A tyrosine on one helix of the target, a PapB/FocB family fimbrial expression regulator from Escherichia coli, lies at the centre of this binding site. Around it are an exposed loop, a positively charged lysine and arginine, and a second helix bearing a hydrophobic leucine.

Target sequence: MCKDDTKCCPKINSNELYPGGVDEKHFLLLVSIAPIYSVNVYKSLRAYFVEGRSRRYICDNYKINNGYLTVSINKINNLHRSLIRILRYYV

Starting nanobody (VHH): QVQLVESGGGLVQAGGSLRLSCAASGSITYILFMGWYRQAPGKQRELVAAINSEGIPNYADSVKGRFTISRDNAKNTVYLQMNSLKPGDTAVYYCNLIQIPGGREYEYWGQGTQVTVSS

The predicted pose of the binder on its target:
């Protein structure tokens, strides 16, 4: 948990979004910024970040291999980390 | 409150071409994806092609090089140009739209248009 890292930058202890730890509105804002060009990848990421589904469940149900899923998860976390760094310019 | 109207399906001989159209109307604000699925008798519905919010297309492997998806943003209309058609392309083709107005996902489907490819 890191509620103390956001507004003053040190309040966020994690540079990583965890499975199931992202509410739907937050996730949709992220994907409106990050280009996801495959519907299947979009649904896989939603299952991971919003629904908290396991990687095995996602690979089995969405026909995505684990390596590609990892690349896609990293793309969202890289955006998240960039947003944390830029936040102070908008407060 | 979004309606999708498909057109352009029909009967065509193998090697022929068809162009499908899908016009979206209603309360449209932020289209995340718009595109086409198909379902043959006894098979699961499968993605054929879709265009994302930035106009980047993605295709099923079975149609790459033969089908081209394009979008007219001013009309909220997507087109599927289907060339070199094979009997295996016979299916009902459904238009699909995903939008995310106000931070919530909504998915819409058209009624489907039959494409039949004769040998």
């Amino acid at each position: 948990m890191c509620k103390d890292d956001t507004k003053c930058c040190p309040k966020i202890n994690s540079n990583e979004l965890y499975p199931g730890g992202v509410d739907e509105k937050h996730f949709l804002l992220l994907v409106s910024i990050a280009p996801i060009y495959s519907v299947n990848v979009y649904k896989s990421l939603r299952a991971y970040f919003v629904e908290g589904r396991s990687r095995r469940y996602i690979c089995d149900n969405y026909k995505i291999n684990n390596g590609y899923l990892t690349v896609s998860i990293n793309k969202i976390n890289n955006l998240h980390r960039s947003l944390i760094r830029i936040l102070r310019y908008y407060v | 409150q979004v309606q999708l109207v498909e057109s352009g399906g029909g009967l065509v001989q193998a090697g022929g071409s068809l162009r499908l159209s899908c016009a979206a109307s209603g309360s449209i604000t932020y289209i995340l994806f718009m595109g086409w699925y198909r379902q043959a008798p006894g098979k699961q519905r499968e993605l054929v092609a879709a265009i994302n919010s930035e106009g980047i297309p993605n295709y099923a492997d079975s149609v790459k090089g033969r089908f081209t998806i394009s979008r007219d943003n001013a009309k909220n209309t997507v087109y599927l140009q289907m060339n070199s058609l094979k009997p295996g392309d016979t299916a009902v083709y459904y238009c699909n739209l995903i939008q995310i107005p106000g931070g919530r996902e909504y998915e819409y489907w058209g009624q489907g248009t039959q494409v039949t490819v004769s040998s």

All structures and binding outcomes here are computed, not measured. Residues are numbered sequentially along each chain, rather than by an antibody scheme.

At the start, the binder's Leu32, Phe33 and Glu105 meet that tyrosine, target Tyr42, while CDR2 lies along the target loop from Pro35 to Ser38. Each trial mutates the best binder so far, called the parent sequence.

## Trial 1: Positions 30, 33 and 103

According to the prediction, Tyr30 to Ser, Phe33 to Leu and Gly103 to Arg make the binder far worse at holding the target. In the parent sequence, the Phe33 ring in CDR1 rests against target Ile36, Tyr37, Ser38, Val39 and Tyr42. Leucine may cover that broad surface poorly, but the variant cannot be placed reliably, and any of the mutations could contribute.

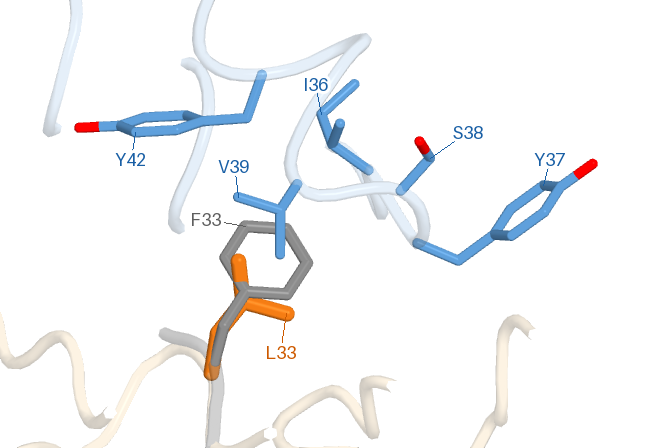
Phe33 to Leu is overlaid on the parent pose, with the old side chain gray, the new one orange, and target Ile36 through Val39 and Tyr42 blue. Here and below, any dashes link polar atoms that lie close in one sampled model; only those that persist from model to model count as bonds in the text.

## Trial 2: Positions 104 and 105

With Arg104 to His and Glu105 to Phe, the binder likely ranks far below the parent sequence. In CDR3, Arg104 only grazes the target, whereas Glu105 hydrogen-bonds to target Tyr42 and forms a salt bridge with target Arg46. Phenylalanine's side chain can do neither, which may explain why no dependable binding arrangement emerges.

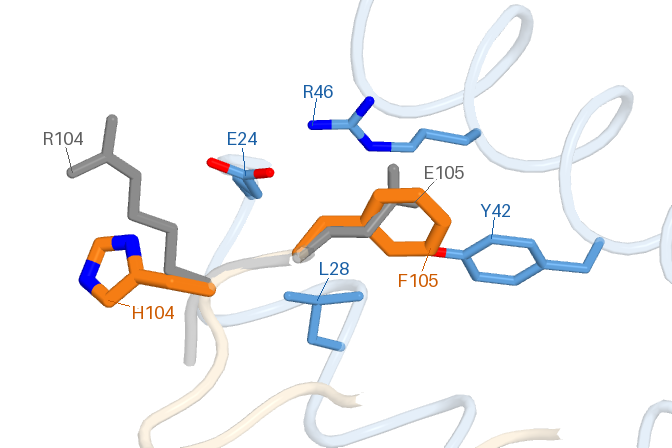
Glu105 to Phe and Arg104 to His are overlaid on the parent pose beside target Glu24, Leu28, Tyr42 and Arg46.

## Trial 3: Positions 33, 98 and 107

Once Phe33 to Leu, Ile98 to His and Glu107 to Leu are in place, the binder is predicted to bind much more loosely. Its position on the target becomes uncertain. It gives up both the CDR1 ring and the CDR3 charge that paired with target Lys43. Either loss could matter, as could a more polar residue near target Val39.

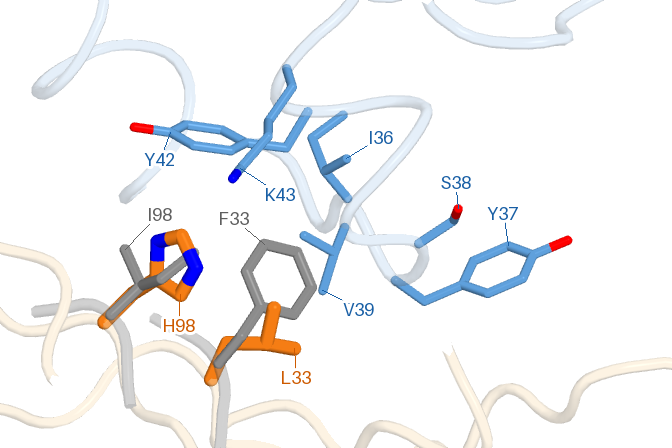
Phe33 to Leu and Ile98 to His are overlaid on the parent pose near target Ile36 through Val39, Tyr42 and Lys43.

## Trial 4: Positions 30, 32 and 54

Tyr30 to Asp, Leu32 to Phe and Glu54 to Leu leave the predicted hold on the target about the same. Asp30 loses the tyrosine's contacts with target Ser32, but the larger Phe32 reaches target Val31 and Ile36 as well as Tyr42. In CDR2, Leu54 meets target Ile33, and the binder's Asn52 and Ser53 gain hydrogen bonds. Gains and losses may cancel, and the parent sequence stays.

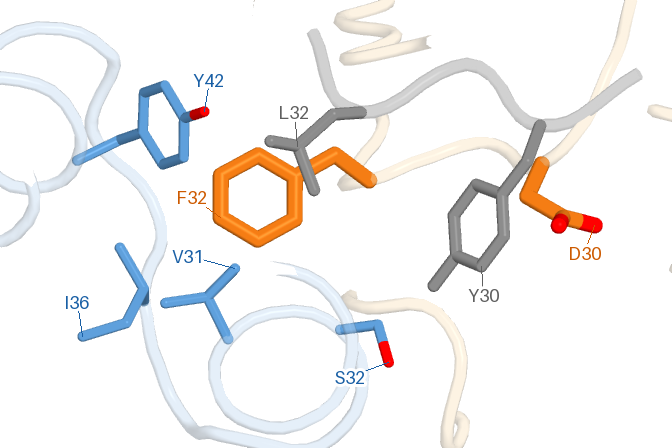
Leu32 to Phe and Tyr30 to Asp appear with target Val31, Ser32, Ile36 and Tyr42.

## Trial 5: Positions 30 and 103

With Tyr30 to Lys and Gly103 to Asp, the binder likely ranks alongside the parent sequence, which is retained. Lys30 preserves a hydrogen bond to the backbone of target Ser32, and Asp103 brushes target Lys25. The binder shifts: its Leu32 trades target Tyr42 for Leu28 and Ser32, its Phe33 and Ile100 lose some packing, and its own framework Tyr37 hydrogen-bonds to target Lys43. A ring at binder position 30 appears dispensable.

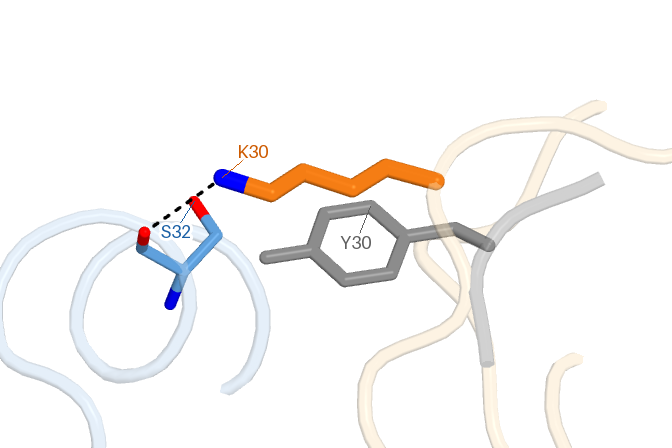
Tyr30 to Lys is shown beside target Ser32.

## Trial 6: Positions 30 and 33

Once Tyr30 to Thr and Phe33 to Val are introduced, computed binding is far looser. No trustworthy pose is found. Since position 30 has accepted other side chains, the likelier cause is the short valine, which probably cannot span the surface from target Ile36 to Tyr42.

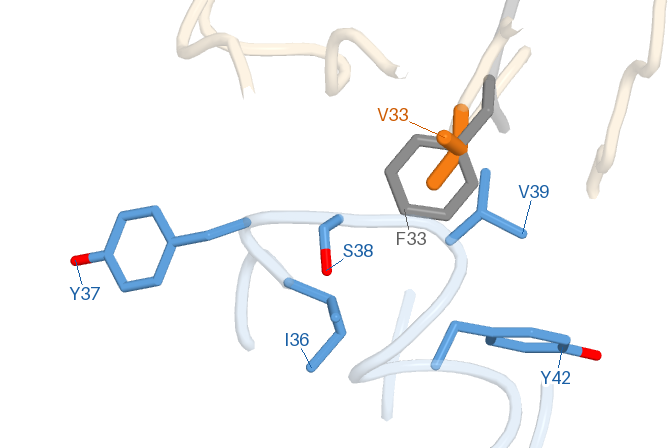
Phe33 to Val is shown with target Ile36 through Val39 and Tyr42.

## Trial 7: Positions 52, 56 and 102

In the prediction, Asn52 to Asp, Ile56 to Leu and Gly102 to Ser greatly weaken the binder's hold. The parent's Asn52 hydrogen-bonds to the backbone of target Ile36 and joins Ile56 against target Tyr37. Aspartate lacks asparagine's side-chain hydrogen-bond donor, so it may lose that backbone bond, although the variant's placement is too uncertain to tell.

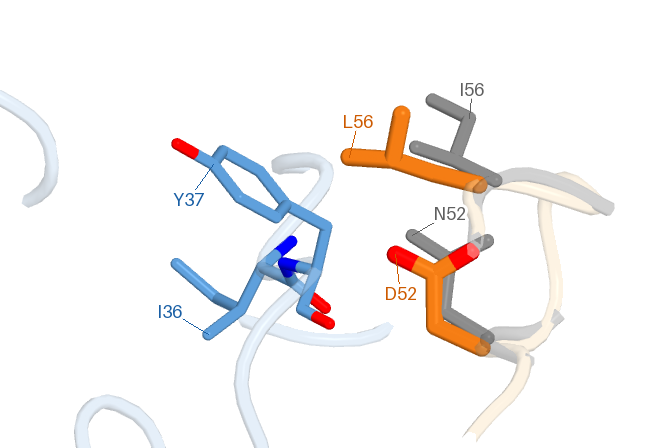
Asn52 to Asp and Ile56 to Leu are overlaid on the parent pose beside target Ile36 and Tyr37.

## Trial 8: Positions 58 and 102

Carrying Asn58 to Ile and Gly102 to Ala, the binder likely falls far below the parent sequence. Asn58 in CDR2 lay against target Tyr37 and Ser38, and Gly102 skimmed target Lys25. The variant has no convincing fit. A branched hydrophobe may suit the target serine poorly, or alanine may restrict the CDR3 backbone.

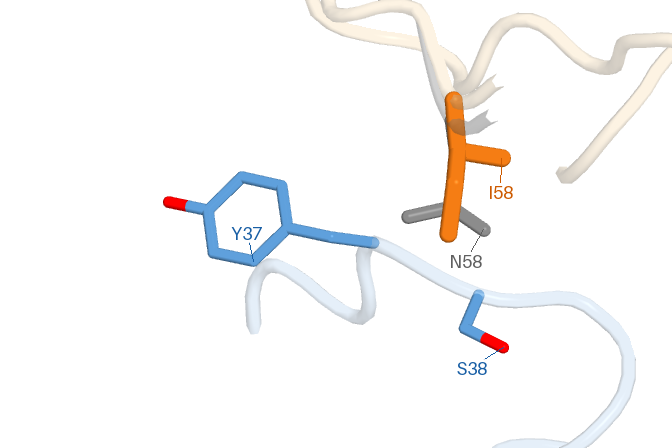
Asn58 to Ile appears beside target Tyr37 and Ser38.

## Trial 9: Positions 54 and 58

Once Glu54 to Ala and Asn58 to Asp are in place, the binder is predicted to bind more tightly. Glu54 only brushed target Pro35, and Ala54 makes no lasting contact. Asp58, polar and similar in size to asparagine, stays against target Ser38 but no longer against Tyr37. These contacts do not explain the gain. Both mutations enter the parent sequence.

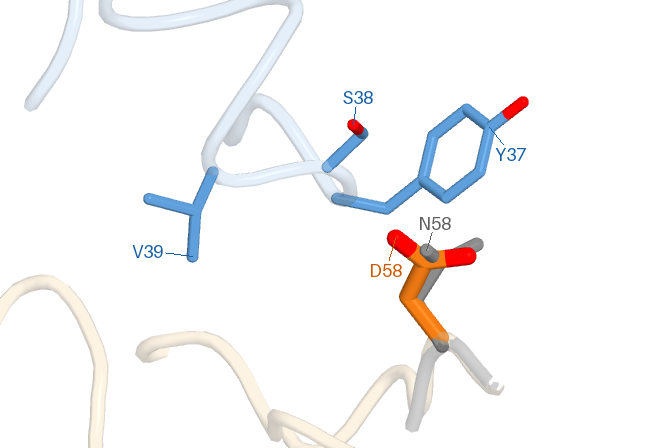
Asn58 to Asp is shown with target Tyr37, Ser38 and Val39.

## Trial 10: Positions 100 and 106

According to the prediction, Ile100 to Val and Tyr106 to Ser make the binder worse at holding the target. Yet Val100 keeps target Leu28 and adds Leu29, Ser106 gains a hydrogen bond to target Glu24, and binder Pro101 meets target Lys25. Added contacts need not mean improvement. Perhaps Tyr106, which had no stable contact with the target, supports the shape of CDR3.

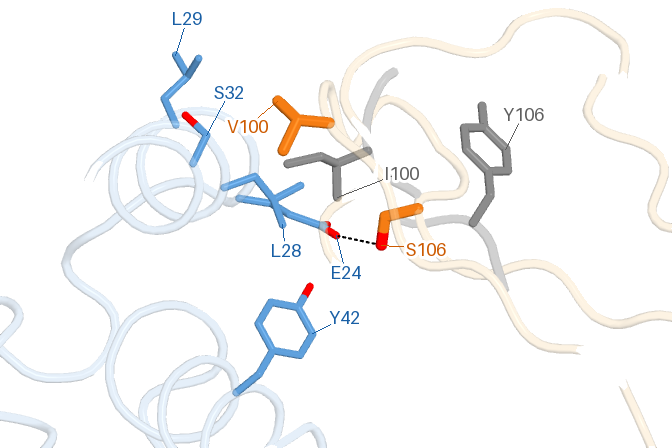
Ile100 to Val and Tyr106 to Ser appear with target Glu24, Leu28, Leu29, Ser32 and Tyr42.

## Trial 11: Positions 104 and 105

With Arg104 to Lys and Glu105 to Ser, the binder likely ranks below the parent sequence. Lys104 retains arginine's charge and its faint contact with target Glu24 and Leu28. Ser105 still hydrogen-bonds to target Tyr42 but loses the packing against it and the salt bridge to target Arg46, which is the more plausible cost.

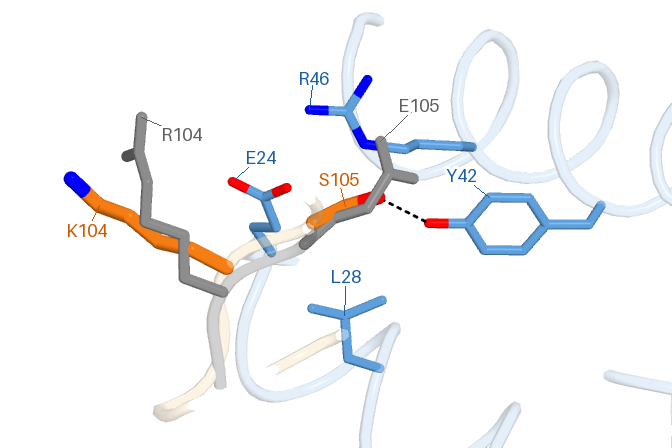
Glu105 to Ser and Arg104 to Lys appear with target Glu24, Leu28, Tyr42 and Arg46.

## Trial 12: Positions 100 and 101

Once Ile100 to Val and Pro101 to Ser are introduced, modelled binding tightens. Val100 still rests on target Leu28, and Ser101, like the proline, makes no persistent contact. Binder Leu32 loses target Val31, but Glu105 gains a backbone hydrogen bond to target Glu24 and packing against target Leu28 and Arg46. The same valine appeared in trial 10, so its companion seems to matter, and removing proline may let CDR3 settle differently. Both mutations are carried forward.

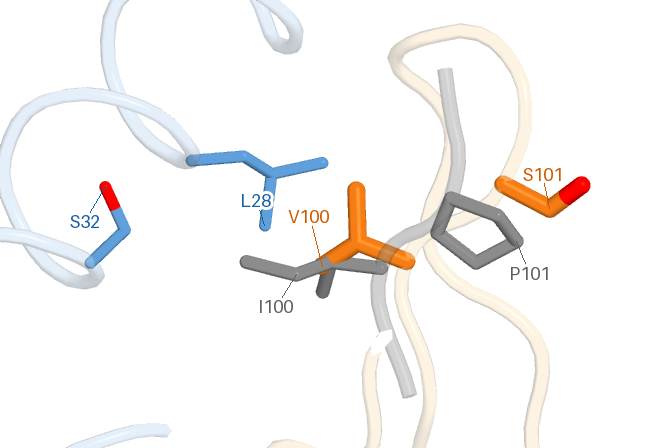
Ile100 to Val and Pro101 to Ser are shown near target Leu28 and Ser32.

## Trial 13: Positions 57 and 103

Pro57 to Gly and Gly103 to Ser are predicted to weaken the binder's hold. Position 57 makes no consistent contact either way, while Ser103 presses against target Lys25, which glycine only skimmed. The contacts leave the decline unexplained, though exchanging proline or glycine can alter a loop's preferred shape.

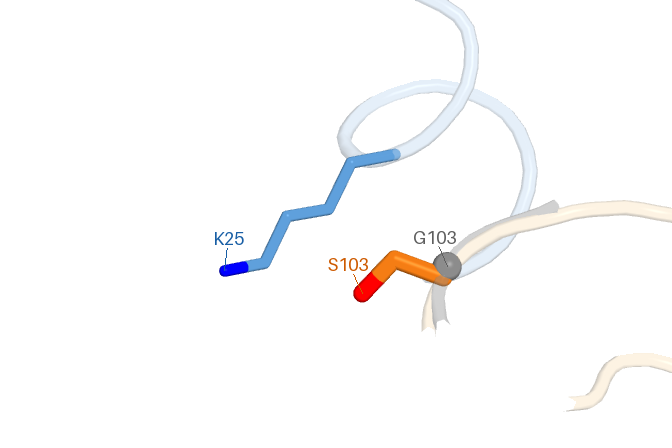
Gly103 to Ser is shown beside target Lys25.

## Trial 14: Positions 32 and 100

With Leu32 to Lys and Val100 to Met, the binder likely ranks far beneath the parent sequence. Leu32 lay against target Tyr42 and Val100 against target Leu28, but the variant has no reliable pose. A charge may be costly at the first spot, or the longer methionine may crowd the second.

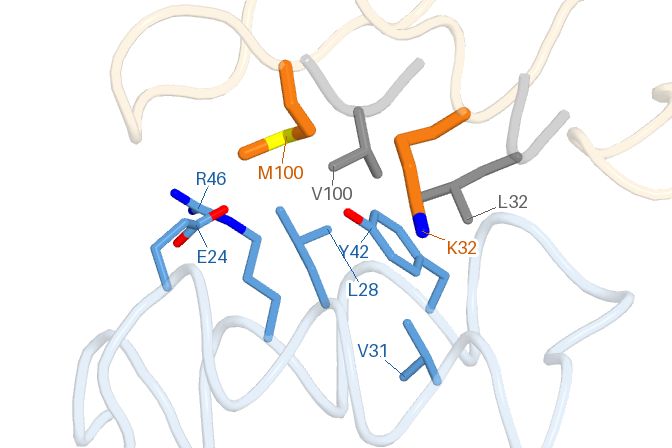
Leu32 to Lys and Val100 to Met appear with target Glu24, Leu28, Val31, Tyr42 and Arg46.

## Trial 15: Positions 56 and 104

Once Ile56 to Val and Arg104 to Lys are made, the binder is expected to bind about as before. Val56 maintains the contact with target Tyr37, and Lys104 the contact with target Glu24. Each preserves the chemical character of the residue it replaces, and neither is carried forward.

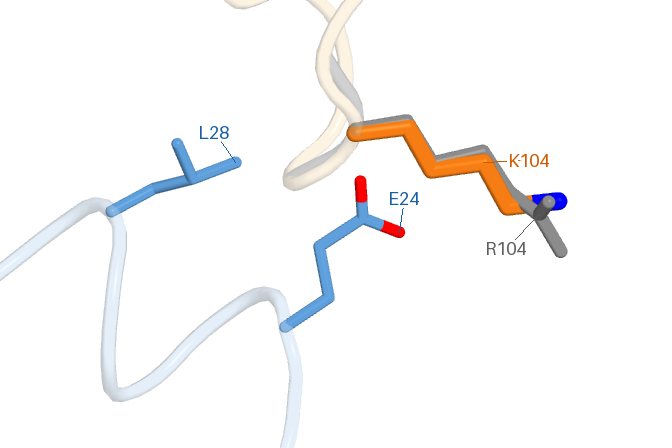
Arg104 to Lys is shown with target Glu24 and Leu28.

## Trial 16: Positions 50 and 103

According to the prediction, Ala50 to Gly and Gly103 to Lys make the binder much worse at holding the target. Ala50 lightly touched target Val39, as Gly103 did target Glu24, Lys25 and Leu28. The new arrangement is uncertain. A long, positive side chain may fit badly near target Lys25, consistent with trial 1, but neither trial isolates that change.

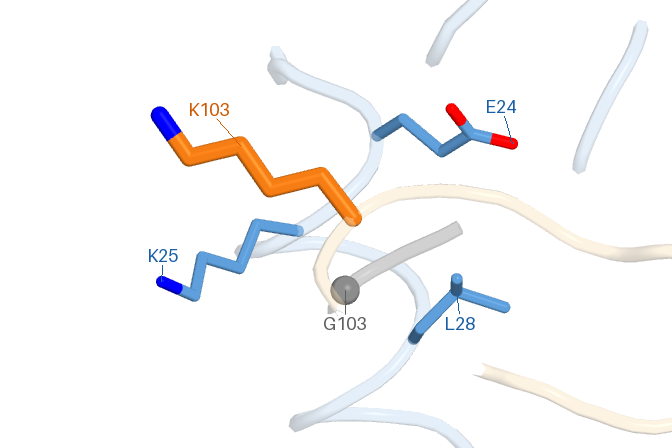
Gly103 to Lys is overlaid on the parent pose near target Glu24, Lys25 and Leu28.

## Trial 17: Positions 32 and 52

Carrying Leu32 to Asp and Asn52 to Ser, the binder likely sits far below the parent sequence. It cannot be positioned with confidence. As in trial 14, a charge replaces the leucine that lay on target Tyr42. Serine may also be too short to reach the backbone of target Ile36.

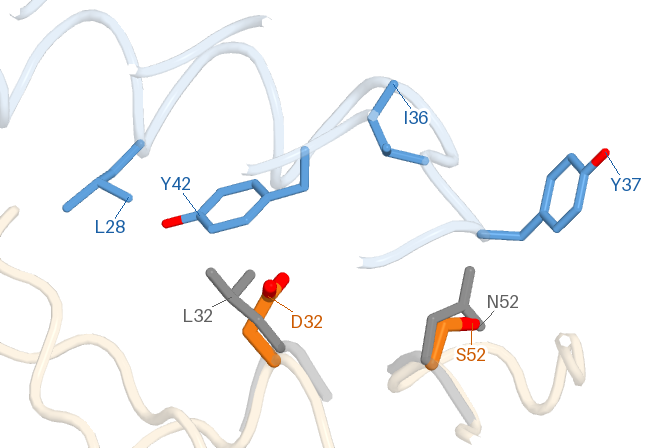
Leu32 to Asp and Asn52 to Ser are overlaid on the parent pose beside target Leu28, Ile36, Tyr37 and Tyr42.

## Trial 18: Positions 104 and 105

Once Arg104 to Asn and Glu105 to Gln are in place, predicted binding loosens. Gln105 keeps glutamate's hydrogen bonds and packing, losing just the salt bridge to target Arg46. Together with trials 2 and 11, this suggests that the negative charge matters, although Asn104 also has less contact with target Glu24 than arginine did.

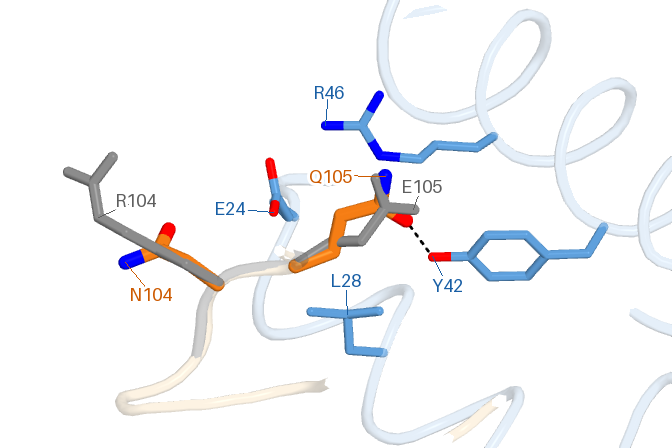
Glu105 to Gln and Arg104 to Asn appear with target Glu24, Leu28, Tyr42 and Arg46.

## Trial 19: Positions 29, 56 and 99

In the prediction, Thr29 to Ser, Ile56 to Leu and Gln99 to Gly make the binder better at holding the target. Leu56 takes over the contact with target Tyr37, while binder positions 29 and 99 still make no lasting contact. Ala54 now meets target Pro35, and Asp58 leaves target Ser38. No single mutation can be credited, and all three are kept. The result also suggests that Leu56 was not the main problem in trial 7.

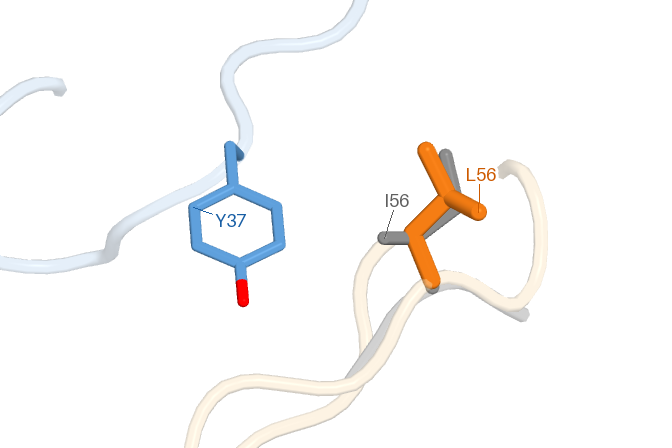
Ile56 to Leu is shown beside target Tyr37.

## The resulting design

The best design overall comes from trial 19: QVQLVESGGGLVQAGGSLRLSCAASGSISYILFMGWYRQAPGKQRELVAAINSAGLPDYADSVKGRFTISRDNAKNTVYLQMNSLKPGDTAVYYCNLIGVSGGREYEYWGQGTQVTVSS

It carries Thr29 to Ser, Glu54 to Ala, Ile56 to Leu, Asn58 to Asp, Gln99 to Gly, Ile100 to Val and Pro101 to Ser. Its predicted binding ranks far above that of the starting nanobody, and its interface is modelled with confidence.

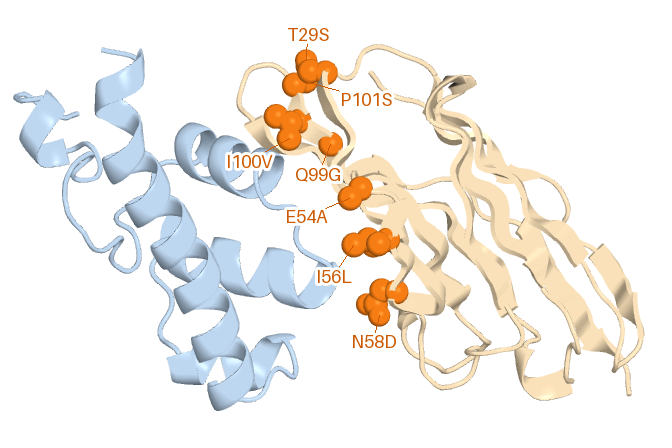
The whole final complex shows the target in pale blue and the binder in pale orange, with side chains that differ from the start as orange spheres.

Against this target, the predictions favor a binder that surrounds target Tyr42 with an aromatic Phe33, a hydrophobic residue at position 32, and a negatively charged Glu105 that also pairs with target Arg46. Along the target loop, they favor Asn52 for the backbone of target Ile36, with an aliphatic residue at 56 and a small polar one such as Asp58 beside target Tyr37. A compact hydrophobe at binder position 100 covers target Leu28, and Glu107 pairs with target Lys43.

Binder position 30 appears tolerant, and lysine seems able to replace Arg104. The predictions disfavor designs with a smaller aliphatic residue at 33, a charge at 32, a replacement for Asn52, isoleucine at 58, a long positive side chain at 103 or a neutral one at 105. Each of these was tried alongside other mutations, so the preferences that recur across trials deserve the most weight.